# Changes to a minibinder against a bacterial LUD domain-containing protein

The target was a bacterial LUD domain-containing protein.

Target sequence: MANQHLEQFIEVAKRVGAEVLQLEDLEAAAKYISSVASGTTLVPETPLAVKHNLRSLLAAEDVEVFSGNFREAGHVPAGGVTFCNFCMADSGTVVLESTDESIRLATTLPETHFVIVDPEKILEDNLAAVTPMTQMHTGSDPKFVAYITGPSRTADIERVLTIGCHGPRELHILLVNNVSSDLMEN

Starting binder sequence: DLEDANRMILEVYSKRIGEDEVKLSIRVRLFDEDNELIGEERLVIKVPDEDVHSAIFKIMKEAMKR

This is the structural model for those sequences.
Amino acid sequence: MANQHLEQFIEVAKRVGAEVLQLEDLEAAAKYISSVASGTTLVPETPLAVKHNLRSLLAAEDVEVFSGNFREAGHVPAGGVTFCNFCMADSGTVVLESTDESIRLATTLPETHFVIVDPEKILEDNLAAVTPMTQMHTGSDPKFVAYITGPSRTADIERVLTIGCHGPRELHILLVNNVSSDLMEN
Amino acid sequence: DLEDANRMILEVYSKRIGEDEVKLSIRVRLFDEDNELIGEERLVIKVPDEDVHSAIFKIMKEAMKR
Repeated sequence: MANQHLEQFIEVAKRVGAEVLQLEDLEAAAKYISSVASGTTLVPETPLAVKHNLRSLLAAEDVEVFSGNFREAGHVPAGGVTFCNFCMADSGTVVLESTDESIRLATTLPETHFVIVDPEKILEDNLAAVTPMTQMHTGSDPKFVAYITGPSRTADIERVLTIGCHGPRELHILLVNNVSSDLMEN
Repeated sequence: DLEDANRMILEVYSKRIGEDEVKLSIRVRLFDEDNELIGEERLVIKVPDEDVHSAIFKIMKEAMKR
């Protein structure tokens, strides 16, 4: 159980500008997303999204799940919903394999990126990430991997917070237990 | 400027080029609060498999400082 890493991750991620919520299950996550995303929402069909029927859960909560080619959404989407491979608590970083273009579009185009994170996937720091990062980048197939963090000035937090590391483009981290413990799956 | 950035996305494209060597094509993108791209840097490096983590982290730390 990563309770110590979980508390650190929440603290650091909030400090660098993410909204962080602990939610009971994926149904609660879908209700939250529905309450925030007023419009087109991109939901890539990743292995975890298929396994947990994420699109169906979101549609049941009246989220406007986009069913077409993400390049052809036609306007700025309200939301993008992904899982992640793992996180690093000391920097509040979310790591997400994005070889499928739909994932890359869902993380960059919308006004709000919602990331569903199983606390079992929260690693302490960059040293803990050596093995999974190496595994992600040294296989036989080409890969894209996104490393997502908010405004990055934690070392100068007092001055940076005063001056303008605020007003982030919204990243909402939704902590949900029992989603996956496999760092290579999203 | 990094002080105006609302989000940083570091995207790493990795491709094997030898038995123990990969090419990393790295794009750092900075976005403001209106989701407009305000900074972009690109670099390409070739590293042994064992150096992949340290190379990415060095770039990540450099981007976070600026």

Every structure and effect reported here rests on a computed prediction of the interface, not on measurement.

## The ends of the binder chain

The first candidate, N6E, was predicted to bind about as tightly as the starting design. N6, in the binder's first strand, had only grazed target G150 and P151, and the glutamate found no lasting partner. The starting design remained the parent, the best design so far and the basis for each new candidate.

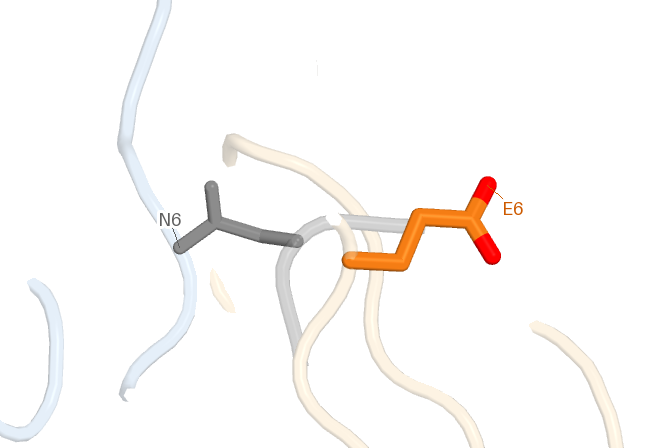
N6E, with the old binder overlaid on the new pose; close-ups show old side chains in gray, new ones in orange and target residues in blue, though none lies near enough here. Only one of the repeated predictions is pictured each time, with dashes for its possible hydrogen bonds; the description keeps to bonds found in a majority of the models.

E3D likewise left predicted binding essentially unchanged. Binder E3, in the amino-terminal loop, had no stable contact, and the shorter aspartate merely brushed target T154. Binder L2 gained packing on target I157, and binder N35 gained packing and a backbone hydrogen bond with target G167, but the parent was retained.

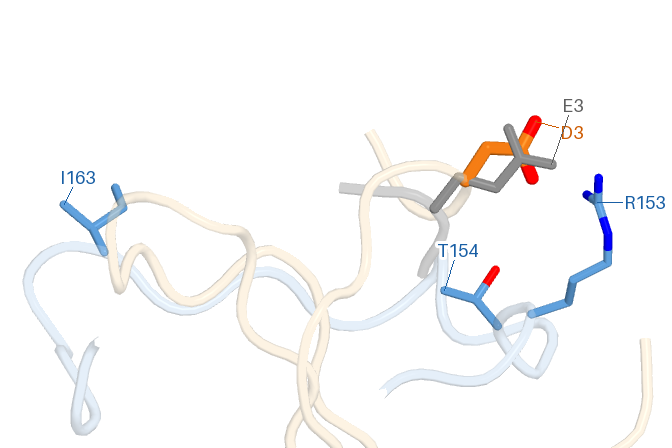
E3D beside target R153, T154 and I163.

F57A/R66W was also predicted to bind much as the parent did, and was set aside. In the binder's helix, alanine gave up most of the phenylalanine's packing on target N126, while neither arginine nor tryptophan engaged the target from the chain's end. The aromatic ring at 57 therefore seemed dispensable.

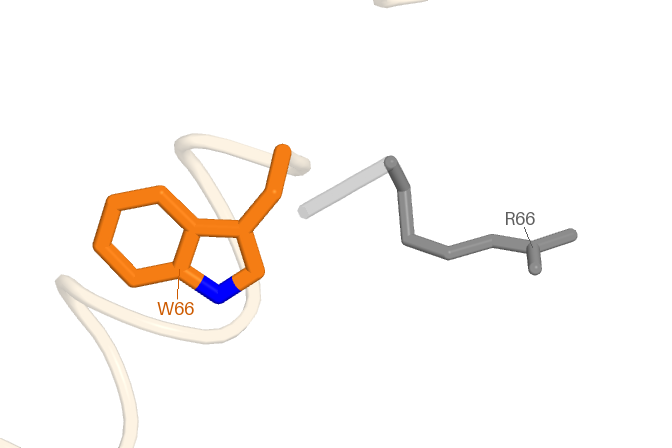
R66W, with the old binder overlaid on the new pose and no target residue near enough to draw.

## The strand and helix around target H137 and Y147

V12I/D49G was predicted to bind more weakly and was dropped. In the binder's first strand, isoleucine preserved the valine's packing on target H137 and Y147 and its backbone hydrogen bond with V145. In the helix, glycine replaced the aspartate's packing on target T138 with faint contacts to T134 and T138. That loss, glycine's poor helix propensity or crowding by isoleucine could each have contributed.

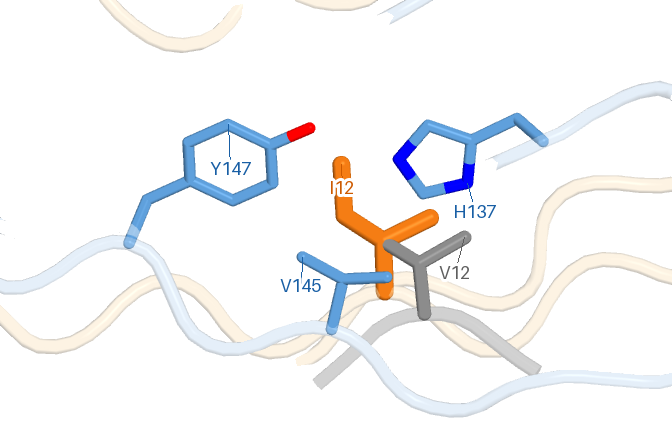
V12I against target H137, V145 and Y147.

Weaker binding was also predicted for L2W/H53L. The tryptophan, in a loop position previously without stable contacts, only skimmed target R153, R159 and V160. Binder H53, in the helix, had hydrogen-bonded to the backbone of target N126 and packed on N126, V130 and M133. Leucine, whose side chain cannot hydrogen-bond, left N126 and packed on V130, M133 and T134. Neither change was isolated, and neither was kept.

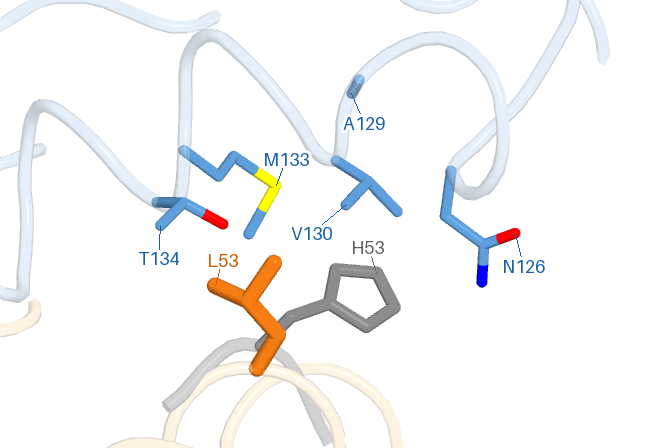
H53L among target N126, A129, V130, M133 and T134.

L10E made no appreciable difference to predicted binding, so the parent stood. Glutamate lost the leucine's packing on target Y147 but kept the backbone hydrogen bond to it, suggesting that this strand position contributed mainly through its main chain.

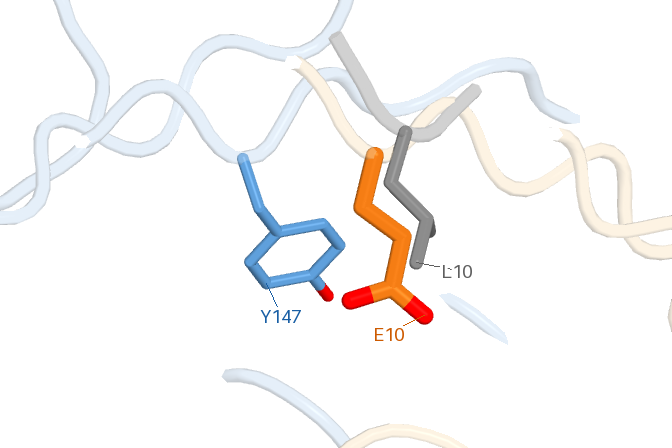
L10E next to target Y147.

## The binder's loops and helix

E3K/A63T was predicted to bind more tightly and became the parent. Neither original residue had a stable contact. The loop lysine now lightly touched target R159, the helix threonine lightly touched target I157, and binder N35 gained packing on target G167. Removing a negative charge near an arginine may have helped, but such sparse contacts did not explain the gain or show which change produced it.

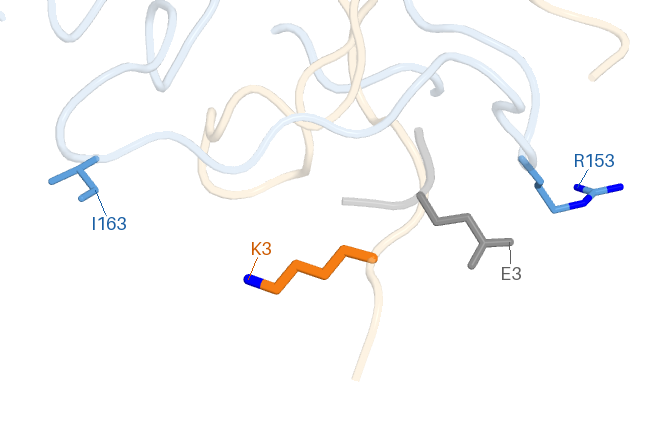
E3K near target R153 and I163.

R29L/H53M was predicted to bind more weakly than this new parent and was discarded. In the binder's second strand, leucine lost the arginine's marginal contact with target T108. Methionine at 53, like leucine earlier, exchanged hydrogen bonding and packing with target N126 for packing on T134, while staying on V130 and M133. Binder I56 also left target Y147, although binder K15, V22 and F57 gained packing. The cause could not be assigned to either change.

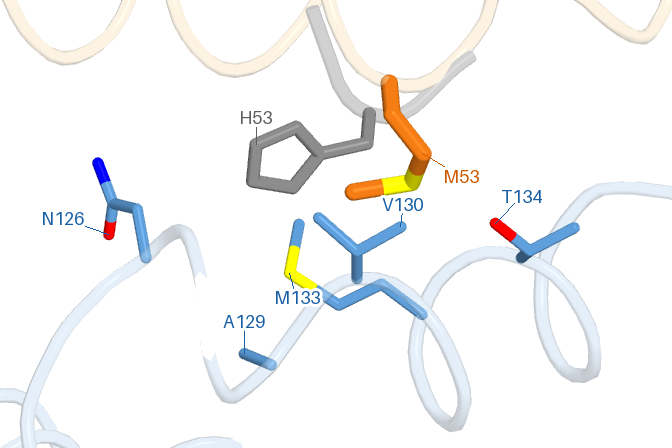
H53M among target N126, A129, V130, M133 and T134.

With N35G, the binder was predicted to bind more tightly, and this change was carried forward. The loop asparagine had packed on target G167, P168 and R169 and hydrogen-bonded to the backbone of the latter two. Glycine kept only the main-chain hydrogen bond with G167, while binder R7 gained packing on target E170. Glycine's small size and conformational freedom may have let the two loops meet with less strain, despite the contacts surrendered.

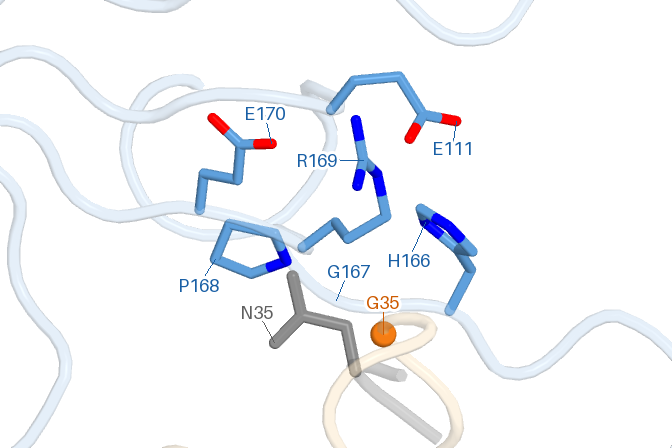
N35G beside target E111, H166, G167, P168, R169 and E170.

## The length of the first strand and the neighboring helix

M8I/H53P was predicted to bind about as tightly as the parent and was not adopted. Isoleucine maintained the strand's backbone hydrogen bond and packing with target T149 and added packing on P151. Proline at 53 left target N126 and packed on V130, M133 and T134. Binder L37 and V52 gained packing on target V160 and T138, respectively, while binder R7 lost its packing on E170.

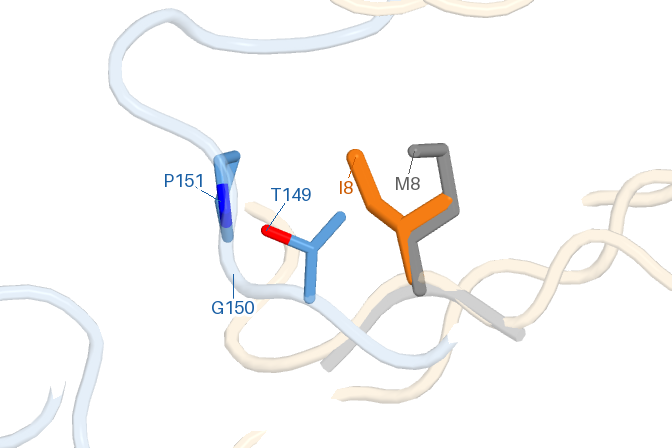
M8I against target T149, G150 and P151.

R7P/R66G was predicted to bind far more weakly and was rejected. Binder R7, in the first strand, had packed on target I148, P168, E170 and L171 and hydrogen-bonded to the backbone of P168 and E170. Proline only grazed T149 and P151, and glycine at 66 lost the packing that arginine made on target T154 in this parent. The pose shifted, with new contacts elsewhere, and binder M8, I9 and E11 lost their packing on target T149, I148 and F144, respectively. Proline lacks both arginine's reach and a backbone NH, and it fits strands poorly. R7P was thus the likelier cause, although it was not tried alone.

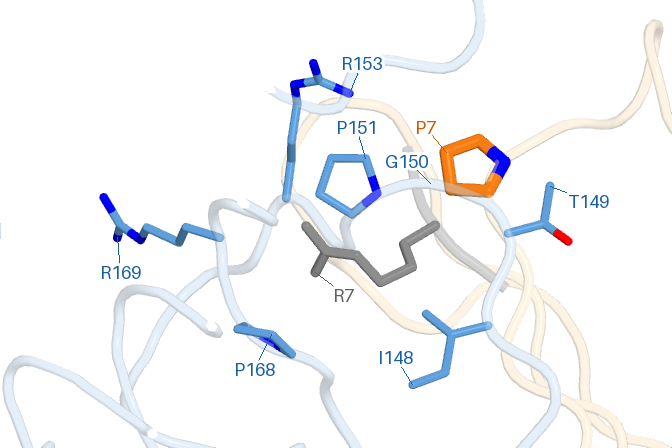
R7P with target I148, T149, G150, P151, R153, P168 and R169.

H53P alone left predicted binding about level, and the parent was unchanged. Proline again traded target N126 for T134 while retaining V130 and M133; binder M64 gained packing on target S152, and binder R7 lost its packing on E170. Losing N126 was therefore unlikely to explain, by itself, the results with leucine and methionine at 53. Their shapes or their accompanying changes may have mattered more.

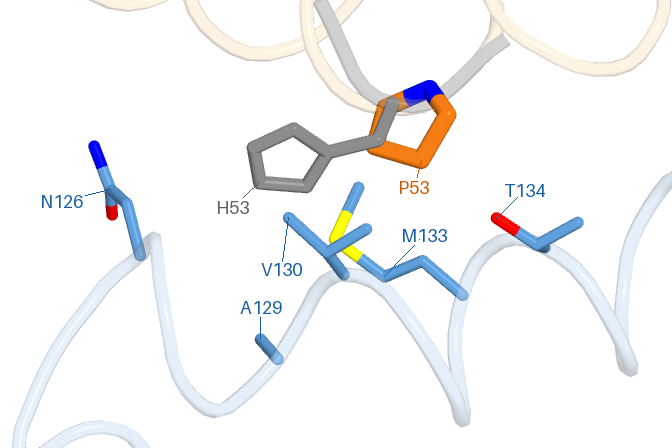
H53P among target N126, A129, V130, M133 and T134.

For A5L, the prediction was weaker binding, and alanine was kept. In the loop before the binder's first strand, A5 had formed a backbone hydrogen bond with target S152, whereas leucine packed on P151 instead. Binder R7 lost its hydrogen bond to target P168 and its packing on E170, although binder N6 and M64 gained contacts. The larger side chain probably displaced the main chain from a close approach to the target.

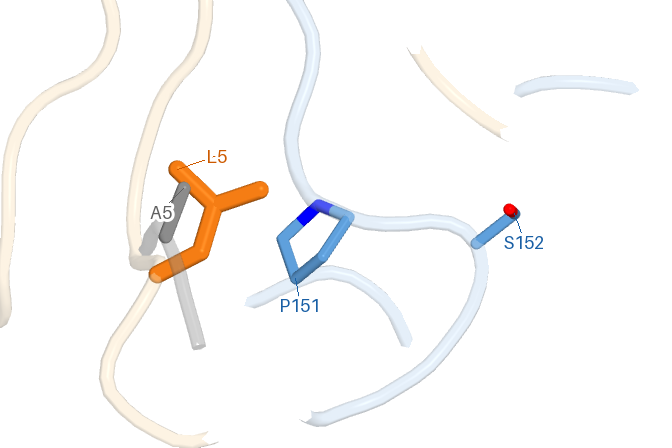
A5L beside target P151 and S152.

S14L was predicted to bind much more weakly and was not retained. The serine, in the binder's first strand, had hydrogen-bonded to target H137 and packed against it. Leucine kept the backbone hydrogen bond with target K143 and packed on H137, K143 and V145, but could not replace the hydroxyl's bond. Binder V12 lost its packing on H137, and binder R7 lost the same contacts as with A5L. New interactions, including a salt bridge from binder E11 to target R104, did not compensate. The site appeared to suit a small polar residue better than a bulky nonpolar one.

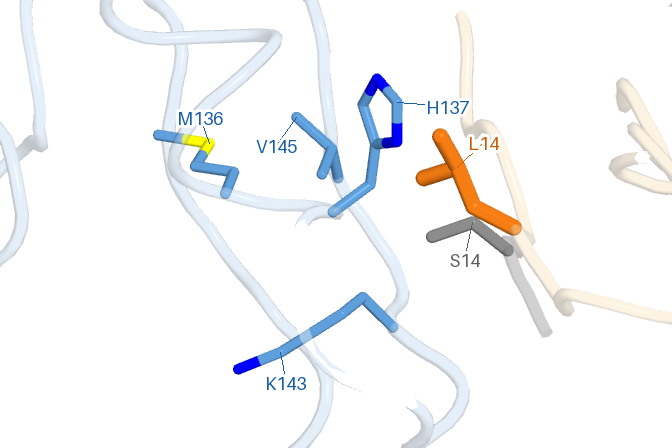
S14L against target M136, H137, K143 and V145.

M8I on its own was predicted to bind with much the same strength as the parent, and was not adopted. Isoleucine reproduced the methionine's backbone hydrogen bond and packing with target T149. Binder R7 again lost its packing on target E170, so that contact alone seemed to matter little.

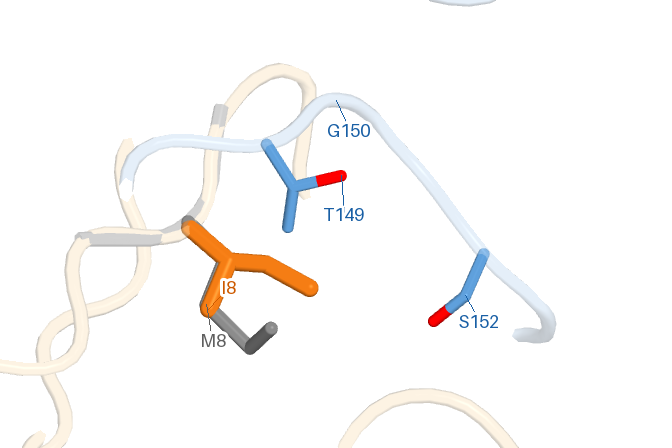
M8I near target T149, G150 and S152.

## The interface as a whole

The best design carried E3K/N35G/A63T. It was predicted to bind far more tightly than the starting design, with a confidently modelled interface.

Final binder sequence: DLKDANRMILEVYSKRIGEDEVKLSIRVRLFDEDGELIGEERLVIKVPDEDVHSAIFKIMKETMKR

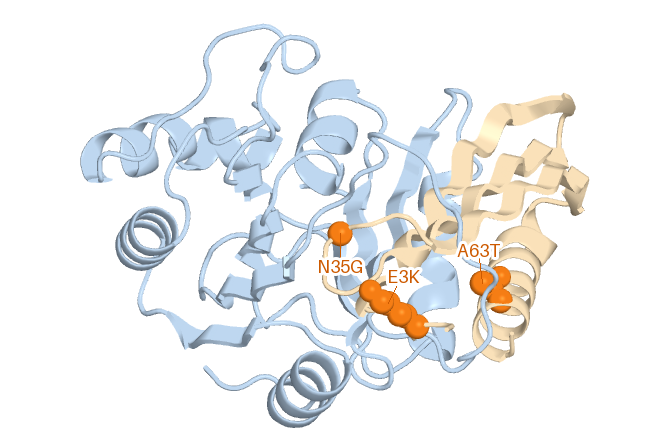
The final complex, with the target in pale blue, the binder in pale orange and side chains that differ from the start as orange spheres.

The predictions favored a binder strand paired with the target's, through backbone hydrogen bonds from binder positions 8, 10, 12 and 14 to target T149, Y147, V145 and K143. Position 8 accepted either methionine or isoleucine, and position 10 tolerated glutamate. The flanks appeared more selective, favoring a small residue at 5 beside target S152, a small hydrogen-bonding serine at 14 beside H137 and, less certainly, a long arginine at 7 reaching P168 and E170.

Binder V12, V52, I56 and M60 supplied nonpolar packing around target H137 and Y147, while either histidine or proline served at 53 against V130 and M133. Glycine was favored over asparagine at binder position 35, opposite target G167, and K3 and T63 were supported only as a pair. The predictions argued most clearly against leucine at 5 or 14 and, with less certain attribution, against proline at 7. They also disfavored V12I/D49G, L2W/H53L and R29L/H53M as combinations.